# Designing an antibody Fv against twinfilin-2

The target is the ADF-H domain of mouse twinfilin-2.

Target sequence: GLAFPLQPEAQRALQQLKQKTVNYIQLKLDLERETIELVHTEPTNVAQLPSRIPRDAARYHFFLYKHTHEGDALESVVFIYSMPGYKCSIKERMLYSSCKSRLLDSVEQDFQLEIAKKIEIGDGAELTAEFLYDEVH

Starting Fv, with heavy (HC) and light (LC) chains each numbered sequentially: VH: EVQLVQSGAEVKKPGESLKISCKGSGYTSPYNAIGWVRQMPGKGLEWMGIIVIYNSLTRYSPSFQGQVTISADKSITTAYLQWSSLKASDTAMYYCARVDLLDPEPFDHWGQGTLVTVSS VL: DIVMTQTPLSSPVTLGQPASISCRSSQSLLDNYGKSALYWLQQRPGQPPRLLIYEASNRASGVPDRFSGSGAGTDFTLKISRVEAEDVGVYYCMQDLQIPLTFGGGTKVEIK

In silico complex, binder last:
């Protein structure tokens, strides 16, 4: 598969997510450097998650989703690929889609993170509390 | 130098299957995709779909989804376009074209075309 | 789907004179990098298409400088400053901002 290496900052953020010292990671591809870059790890709750999704750029997101199911408190890492419906060329769409699977393999194998759900969206407004609960359950 | 060589012309009857090929050579990067373009006799160009060679990630034009299968064999850097049951309306020239996903020039190299004729 | 409309359908031109081809898209082709997802292809008689112009205004490798592209948003133009015999063929605009990729209907350039 296609692979862009993770920059050290992105690697550290994934380790922090494993340790649960951050709860949100946003990543992007840097086409010039051919790397996966960290955008930020700002603390994020479910209500803020839609606002993290750019309307004009593709991004990868990891979110530590805290939820309750049948009386049990659960914490699940959710992967989100956000791709706006336009403003991204076919090349960018195919590249992000191609690098996604290699990234997820690395995250699971190299960082020992279990991804509970892999979600693809076009608009941050899709990421409601109800939507996340339904996707994970 | 990137080259795309397509399989030869085909004369078929309705209902027959067909798989045509587009073999790439000279690639210097793993980010190659192959798009398929149809040109019906005397008509313009129609995009059918695209495939990334190394992982077989595929996207179809809605007009061709379910009508054809696009596939790849990465070991020989070859993309394929396939019909399970040809129709007379499939008569056309079929081109493959290369996209380097990191290069701003899409469709920078084209195959020579494969003429498919479907008639009774 | 983004509809691409080309005018004229046929452009007979005297050798050495300019030709101008218009392409209009049904919505803006501006991408998230500030580039236009608009491309021009040339198809000479009996040949596969070839890329002439990418990102609205950049000439592809090996394309003579008598070819130029311009425009933004929804309106784009391909110009040939002095038409030569080898410029005979059909010219297509294409967008790659959205799937499906779509082409204009083509403009036939021919020598009068």
């Amino acid at each position: 598969g296609l692979a862009f290496p993770l920059q050290p900052e992105a690697q550290r953020a994934l380790q922090q997510l494993k340790q649960k010292t951050v709860n949100y990671i946003q990543l992007k591809l840097d086409l010039e450097r051919e790397t996966i870059e960290l955008v930020h790890t700002e603390p994020t709750n479910v209500a803020q998650l839609p606002s993290r999704i750019p309307r004009d750029a593709a991004r990868y997101h990891f979110f530590l989703y805290k939820h309750t199911h049948e009386g049990d408190a659960l914490e699940s890492v959710v992967f989100i690929y956000s791709m706006p419906g336009y403003k991204c060329s076919i090349k960018e769409r195919m590249l992000y889609s191609s690098c996604k699977s290699r990234l997820l393999d690395s995250v699971e194998q190299d960082f020992q993170l279990e991804i509970a759900k892999k979600i693809e969206i076009g608009d941050g407004a899709e990421l409601t509390a109800e939507f996340l609960y339904d996707e994970v359950h | 130098e990137v080259q795309l060589v397509q399989s030869g012309a085909e004369v078929k009857k309705p209902g027959e299957s067909l798989k045509i090929s587009c073999k790439g050579s000279g690639y210097t990067s793993p980010y190659n995709a192959i798009g398929w373009v149809r040109q019906m006799p005397g008509k313009g160009l129609e995009w059918m779909g695209i495939i990334v060679i190394y992982n077989s990630l595929t996207r179809y034009s809605p007009s061709f989804q379910g009508q054809v299968t696009i596939s790849a064999d990465k070991s020989i850097t070859t993309a394929y376009l396939q019909w399970s049951s040809l129709k007379a309306s499939d008569t056309a020239m079929y081109y493959c074209a290369r996209v380097d996903l990191l290069d701003p020039e899409p469709f920078d190299h084209w195959g020579q075309g494969t003429l498919v004729t479907v008639s009774s | 789907d983004i509809v691409m409309t080309q005018t004229p359908l046929s452009s007979p031109v005297t050798l050495g004179q300019p030709a101008s081809i218009s392409c209009r898209s049904s919505q803006s082709l501006l991408d998230n990098y500030g580039k236009s997802a608009l491309y021009w292809l040339q198809q000479r008689p009996g040949q596969p298409p070839r890329l002439l112009i990418y990102e609205a205004s950049n000439r592809a490798s090996g394309v003579p400088d008598r070819f130029s592209g311009s425009g933004a948003g929804t309106d784009f133009t391909l110009k040939i400053s002095r038409v030569e015999a080898e410029d005979v063929g059909v010219y297509y605009c294409m967008q790659d901002l959205q799937i499906p990729l779509t082409f204009g209907g083509g403009t036939k350039v021919e020598i009068k």

All structures and binding outcomes here come from prediction rather than measurement.

## Variant 1

Problem: HC V52->L with HC E105->R makes a better predicted binder than the starting design. Agree or disagree?

Solution: Agree; it is predicted to bind far better and becomes the current lead. HC V52 rests against target M94, whereas the leucine only grazes M94 and S98. HC R105 brushes target K91, and the backbones of HC D103 and P104 gain hydrogen bonds to that lysine. The gain may come from repositioning CDR-H3, but neither substitution is tested alone.

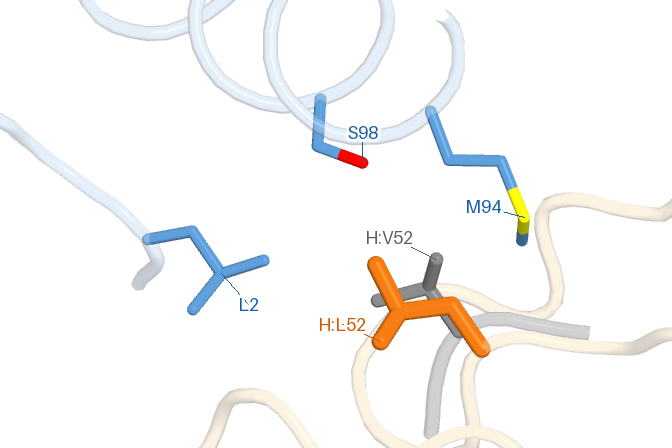
HC V52->L beside target L2, M94 and S98, with the old side chain gray, the new one orange and target residues blue. The close-ups each come from a single predicted structure, whose polar contacts are dashed; only those that persist from model to model count as bonds in the text.

## Variant 2

Problem: Would HC Y31->F with LC N32->T help or hurt the interaction?

Solution: Hurt, according to the prediction. Without its hydroxyl, HC 31 keeps target F4 and L95 but loses L2. LC T32 preserves hydrogen bonds to target K87 and E92 but drops the one to the D56 backbone, and neighboring LC Y33 lets go of E92. Losses on either chain could be responsible.

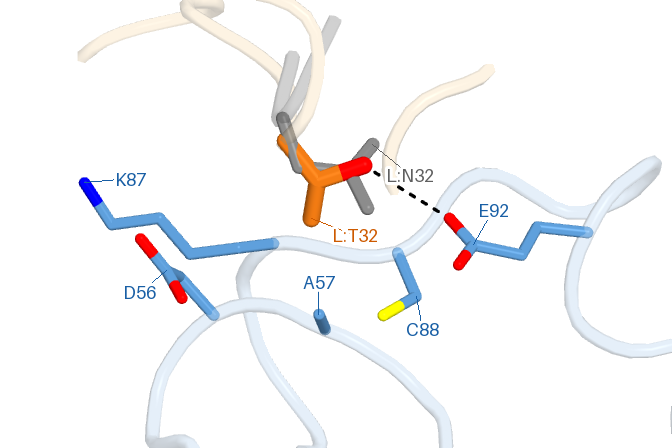
LC N32->T with target D56, A57, K87, C88 and E92.

## Variant 3

Problem: Rank the combination of HC N55->D, LC N32->T and LC Y33->N against the current lead: which binds more strongly?

Solution: The variant is predicted to be stronger and becomes the current lead. HC D55 keeps the hydrogen bond to target S98 and adds contact with G1, while HC Y31 reaches target E34 and HC L102 reaches target L31. Both LC positions give up their hydrogen bonds to the target, so the HC gains may outweigh those losses.

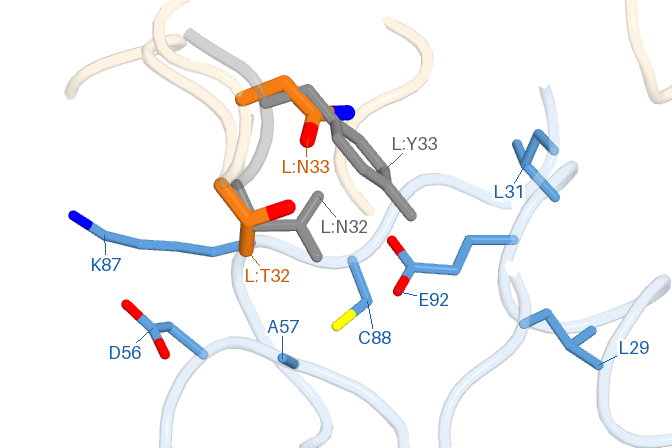
LC N32->T and Y33->N with target D56, K87 and E92.

## Variant 4

Problem: Does HC Y31->F with HC L102->V weaken or strengthen the association?

Solution: It weakens the modelled association. Phenylalanine lacks the hydroxyl needed to hydrogen-bond to target E34. In CDR-H3, the shorter valine still touches target L95 but no longer reaches L31 or E34. Both substitutions seem to loosen the same patch.

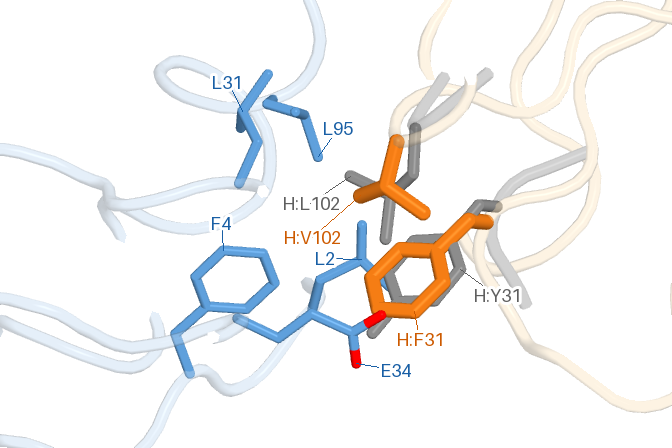
HC Y31->F and L102->V with target L2, F4, L31, E34 and L95.

## Variant 5

Problem: Does a variant with HC Y31->F, N32->Y and D55->E retain less affinity than the current lead?

Solution: Yes, its predicted affinity is far lower. The binder shifts, leaving HC F31 on target G1 and L2, away from F4, E34 and L95. The longer HC E55 bonds to the backbone of target G1 instead of S98. HC 32 makes no lasting contact before or after, so any effect there is probably indirect.

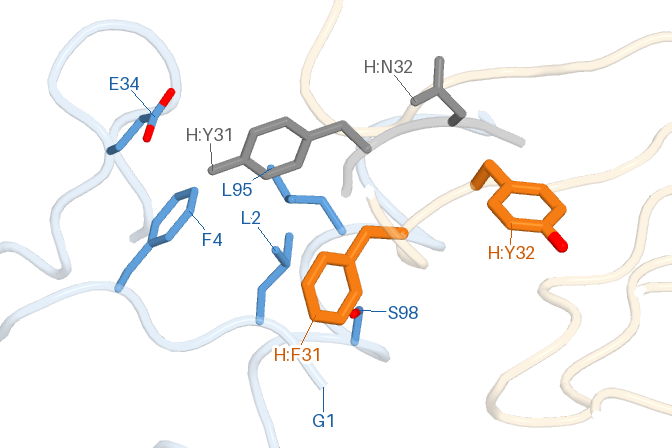
HC Y31->F and N32->Y with target G1, L2, F4, E34 and L95.

## Variant 6

Problem: Would I regret ordering HC Y54->A, D55->N and P106->A together, binding-wise?

Solution: Not really; expected binding is about the same, and the current lead stays. HC A54 keeps target L2 and HC N55 keeps the bond to target S98, though both leave G1. HC 106 stays off the target. HC Y31 loses target E34, but new hydrogen bonds to target K91 from LC Y39 and the HC R105 backbone may compensate.

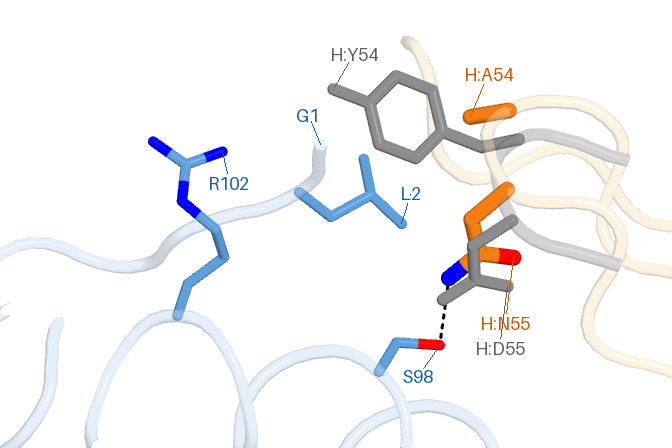
HC D55->N and Y54->A with target G1, L2 and S98.

## Variant 7

Problem: Combining HC Y54->H, HC R59->Q and LC T32->R makes a better predicted binder than the current lead. Agree or disagree?

Solution: Agree; predicted binding improves, and this becomes the current lead. HC H54 keeps the tyrosine's contacts and adds a hydrogen bond to the backbone of target G1. HC 59 trades a bond to target S97 for packing against I90. LC R32 bonds to the backbone of target D56 and forms a salt bridge with E92, though it approaches the target's positively charged R59. The new polar bonds plausibly help, but the credit cannot be divided.

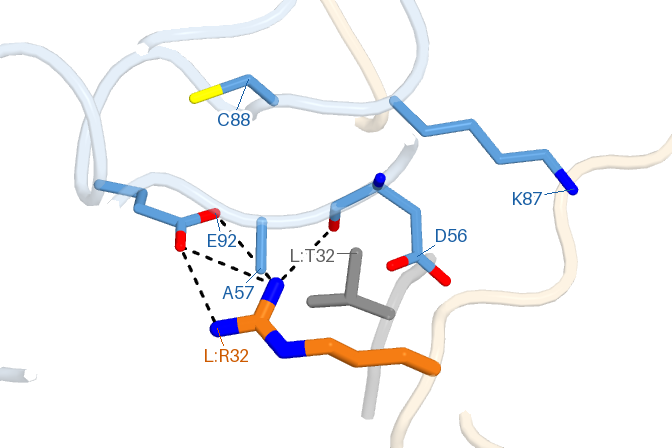
LC T32->R with target D56, A57, K87 and E92.

## Variant 8

Problem: Would HC Y31->I with HC D103->Y help or hurt the interaction?

Solution: Hurt, and by a large predicted margin. Isoleucine keeps target L2 but loses F4 and E34, and the HC H54 bond to target G1 also goes. HC 103 still bonds to target K91 through its backbone, which makes the missing ring and hydroxyl at HC 31 the likelier cause.

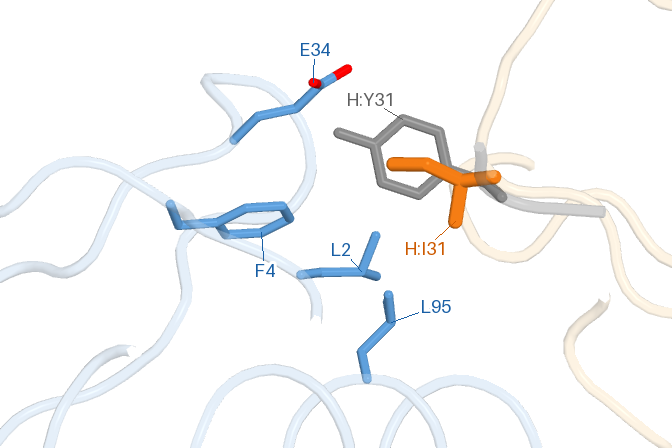
HC Y31->I with target L2, F4, E34 and L95.

## Variant 9

Problem: Rank the combination of HC Y31->G, Q59->R and P104->V against the current lead: which binds more strongly?

Solution: The current lead is predicted to be stronger. Glycine leaves HC 31 without a stable contact, and HC L102 loses target L31 and E34, suggesting that the tyrosine helps organize this patch. HC R59 swaps target I90 for its earlier bond to S97, while HC 104 only skims target K91 either way.

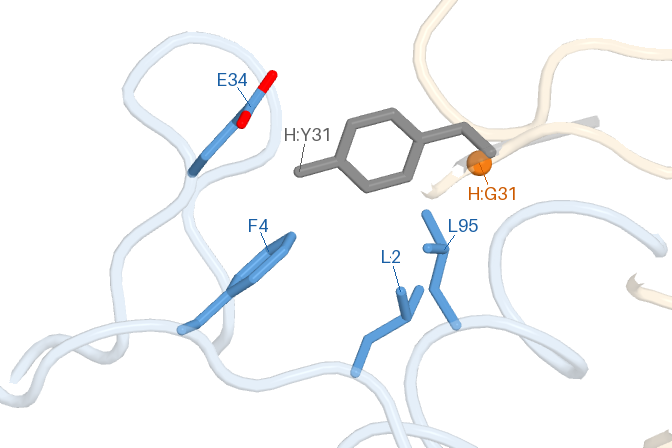
HC Y31->G with target L2, F4, E34 and L95.

## Variant 10

Problem: Do HC Y31->F, D55->S and L102->V together weaken or strengthen the association?

Solution: They greatly weaken the computed association. HC F31 and V102 each touch only target L95, and the small HC S55 reaches neither target G1 nor S98. Losing that CDR-H2 hold may explain the steeper fall than in variant 4, although the two build on different leads.

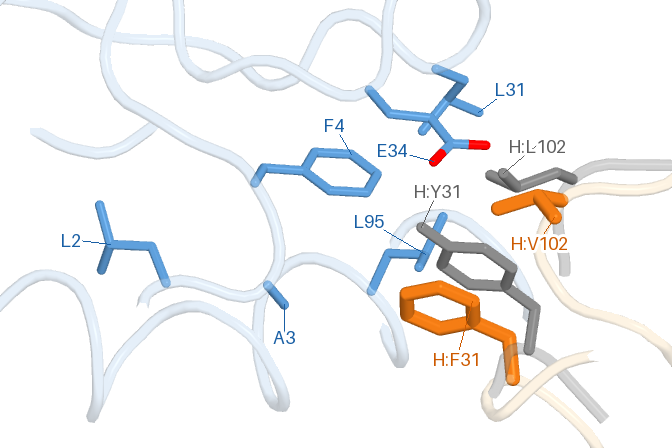
HC Y31->F and L102->V with target L2, F4, L31, E34 and L95.

## Variant 11

Problem: Does a variant with HC L102->V and LC R32->T retain less affinity than the current lead?

Solution: Yes, it is predicted to retain less. Valine again falls short of target L31 and E34, this time with HC Y31 present. Threonine touches target D56 but loses the hydrogen bond there and the E92 salt bridge. Shortening either side chain could account for the decline.

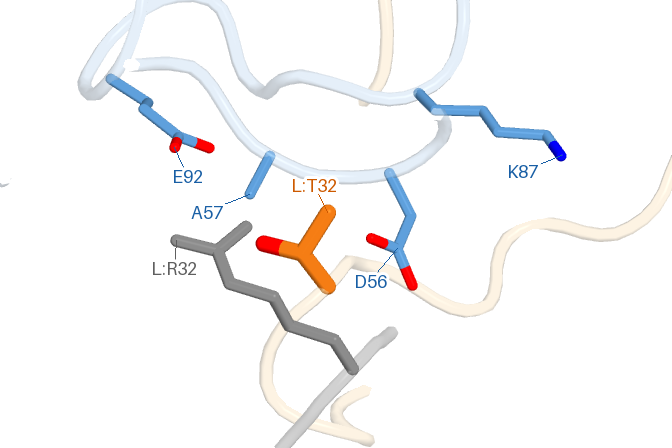
LC R32->T with target D56, A57, K87 and E92.

## Variant 12

Problem: Would I regret ordering HC Y31->N, HC I50->Y and LC Q27->Y together, binding-wise?

Solution: Probably; predicted binding is far worse. HC N31 keeps only target L2, so a small polar group does not reproduce the tyrosine's contacts. HC Y50 still meets target I90 and M94, but HC W47 loses I90, perhaps through crowding by the new ring. LC 27 remains at the fringe of target Y86.

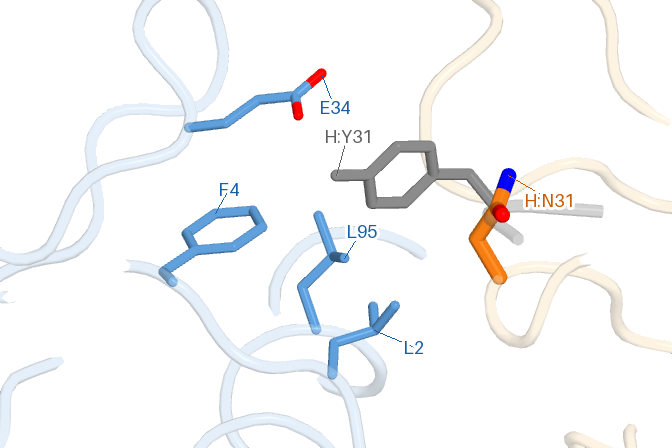
HC Y31->N with target L2, F4, E34 and L95.

## Variant 13

Problem: Combining HC L52->V, HC H54->D and LC R32->N makes a better predicted binder than the current lead. Agree or disagree?

Solution: Disagree; the prediction is about equal, so the current lead stays. HC 52 moves from target L2 to M94, and HC D54 keeps target L2 but loses G1. LC N32 hydrogen-bonds to target E92 and the backbones of D56 and K87, a neutral network that may stand in for the salt bridge.

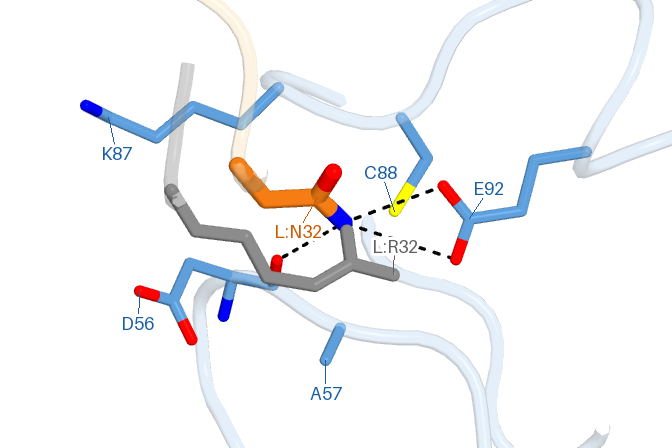
LC R32->N with target D56, K87 and E92.

## Variant 14

Problem: Would HC P30->E, LC R32->W and LC Q98->A together help or hurt the interaction?

Solution: Neither, really; modelled binding is similar and the current lead stays. HC E30 still touches target L2. LC A98 keeps target Y86 but loses the bond to the K87 backbone, and LC W32 simply rests against target D56. New packing, including HC Y31 against target L95, may compensate. The salt bridge appears dispensable here.

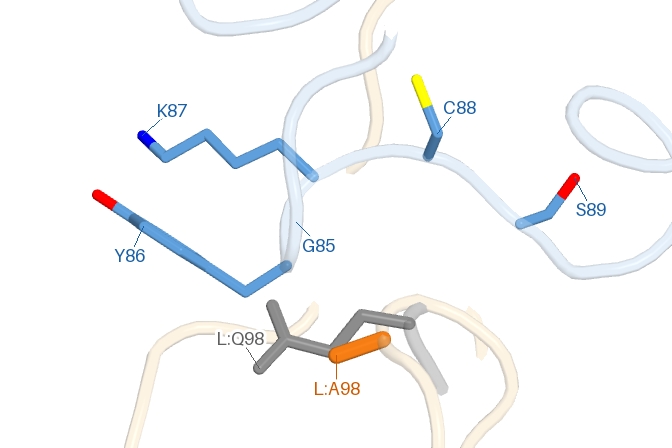
LC Q98->A with the target loop from G85 to S89.

## Variant 15

Problem: Rank the combination of HC L52->V, HC H54->Y and LC R32->T against the current lead: which binds more strongly?

Solution: The current lead, by a wide predicted margin. HC V52 again favors target M94, HC Y54 lacks the bond to target G1, and LC T32 replaces its salt bridge and target D56 bond with hydrogen bonds to K87 and E92. HC I50 and Q59 both leave target I90. Variant 13 tolerates similar changes, so the contacts do not fully explain this drop.

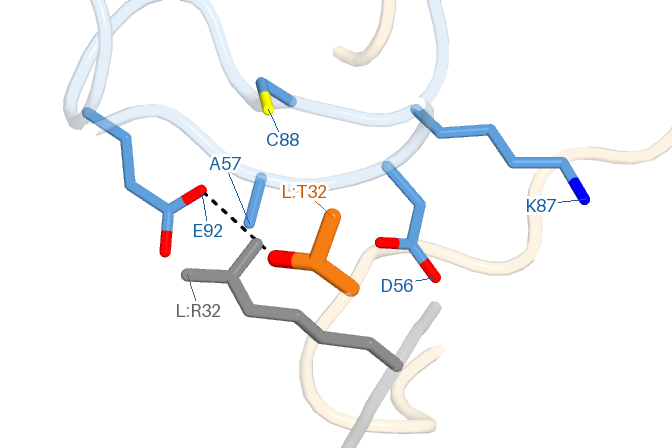
LC R32->T with target D56, K87, C88 and E92.

## Variant 16

Problem: Do HC V99->E, LC R32->L and LC L97->W together weaken or strengthen the association?

Solution: They weaken it in the prediction. HC E99 loses most of valine's contact with target K91 and forms no salt bridge, while LC L32 only touches target D56. LC W97 spreads over target K87 to S89 and bonds to the Y86 backbone, but HC W47, I50 and Q59 all lose target I90. That lost packing may outweigh the added loop contact.

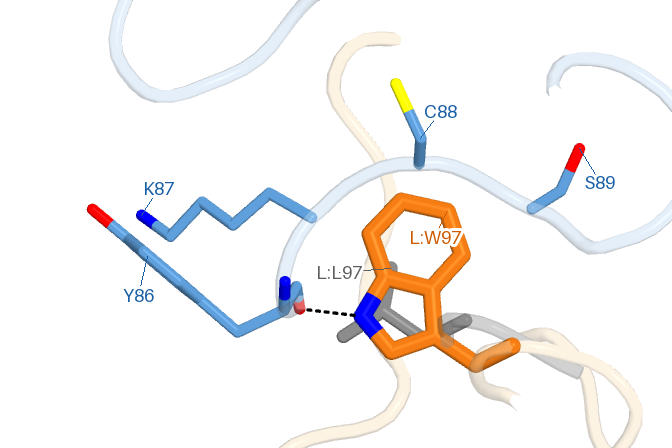
LC L97->W with target Y86, K87, C88 and S89.

## What the target wants

The best predicted binder is variant 7, which is expected to bind far better than the starting design. Relative to the start, it carries HC V52->L, Y54->H, N55->D, R59->Q and E105->R, plus LC N32->R and Y33->N.

Final sequence: VH: EVQLVQSGAEVKKPGESLKISCKGSGYTSPYNAIGWVRQMPGKGLEWMGIILIHDSLTQYSPSFQGQVTISADKSITTAYLQWSSLKASDTAMYYCARVDLLDPRPFDHWGQGTLVTVSS VL: DIVMTQTPLSSPVTLGQPASISCRSSQSLLDRNGKSALYWLQQRPGQPPRLLIYEASNRASGVPDRFSGSGAGTDFTLKISRVEAEDVGVYYCMQDLQIPLTFGGGTKVEIK

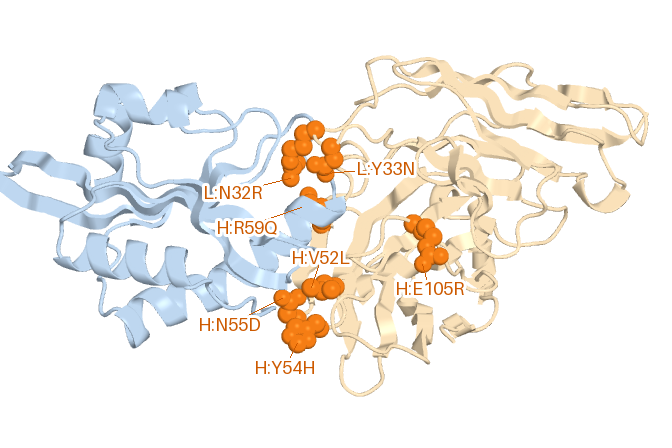
The final complex, with the target pale blue, the binder pale orange and side chains that differ from the start as orange spheres.

The predictions favor hydrophobic cover for the target's helical I90, M94 and L95, supplied by HC W47, I50, L57, L101 and L102 and by LC I99 and L101. Around this core, they favor backbone hydrogen bonding from CDR-H3 to target K91, and polar partners for target G1 and S98, such as HC H54 and D55. Arginine at LC 32 suits target D56 and E92, though combinations containing asparagine or tryptophan there do about as well.

They also favor tyrosine at HC 31, with a ring for target L2 and F4 and a hydroxyl for E34, and leucine at HC 102, long enough to reach target L31 and E34. Every variant replacing either fares worse, though always alongside other substitutions. Besides those replacements, the predictions caution against bulky aromatics at HC 50 or LC 97, which accompany lost packing around target I90.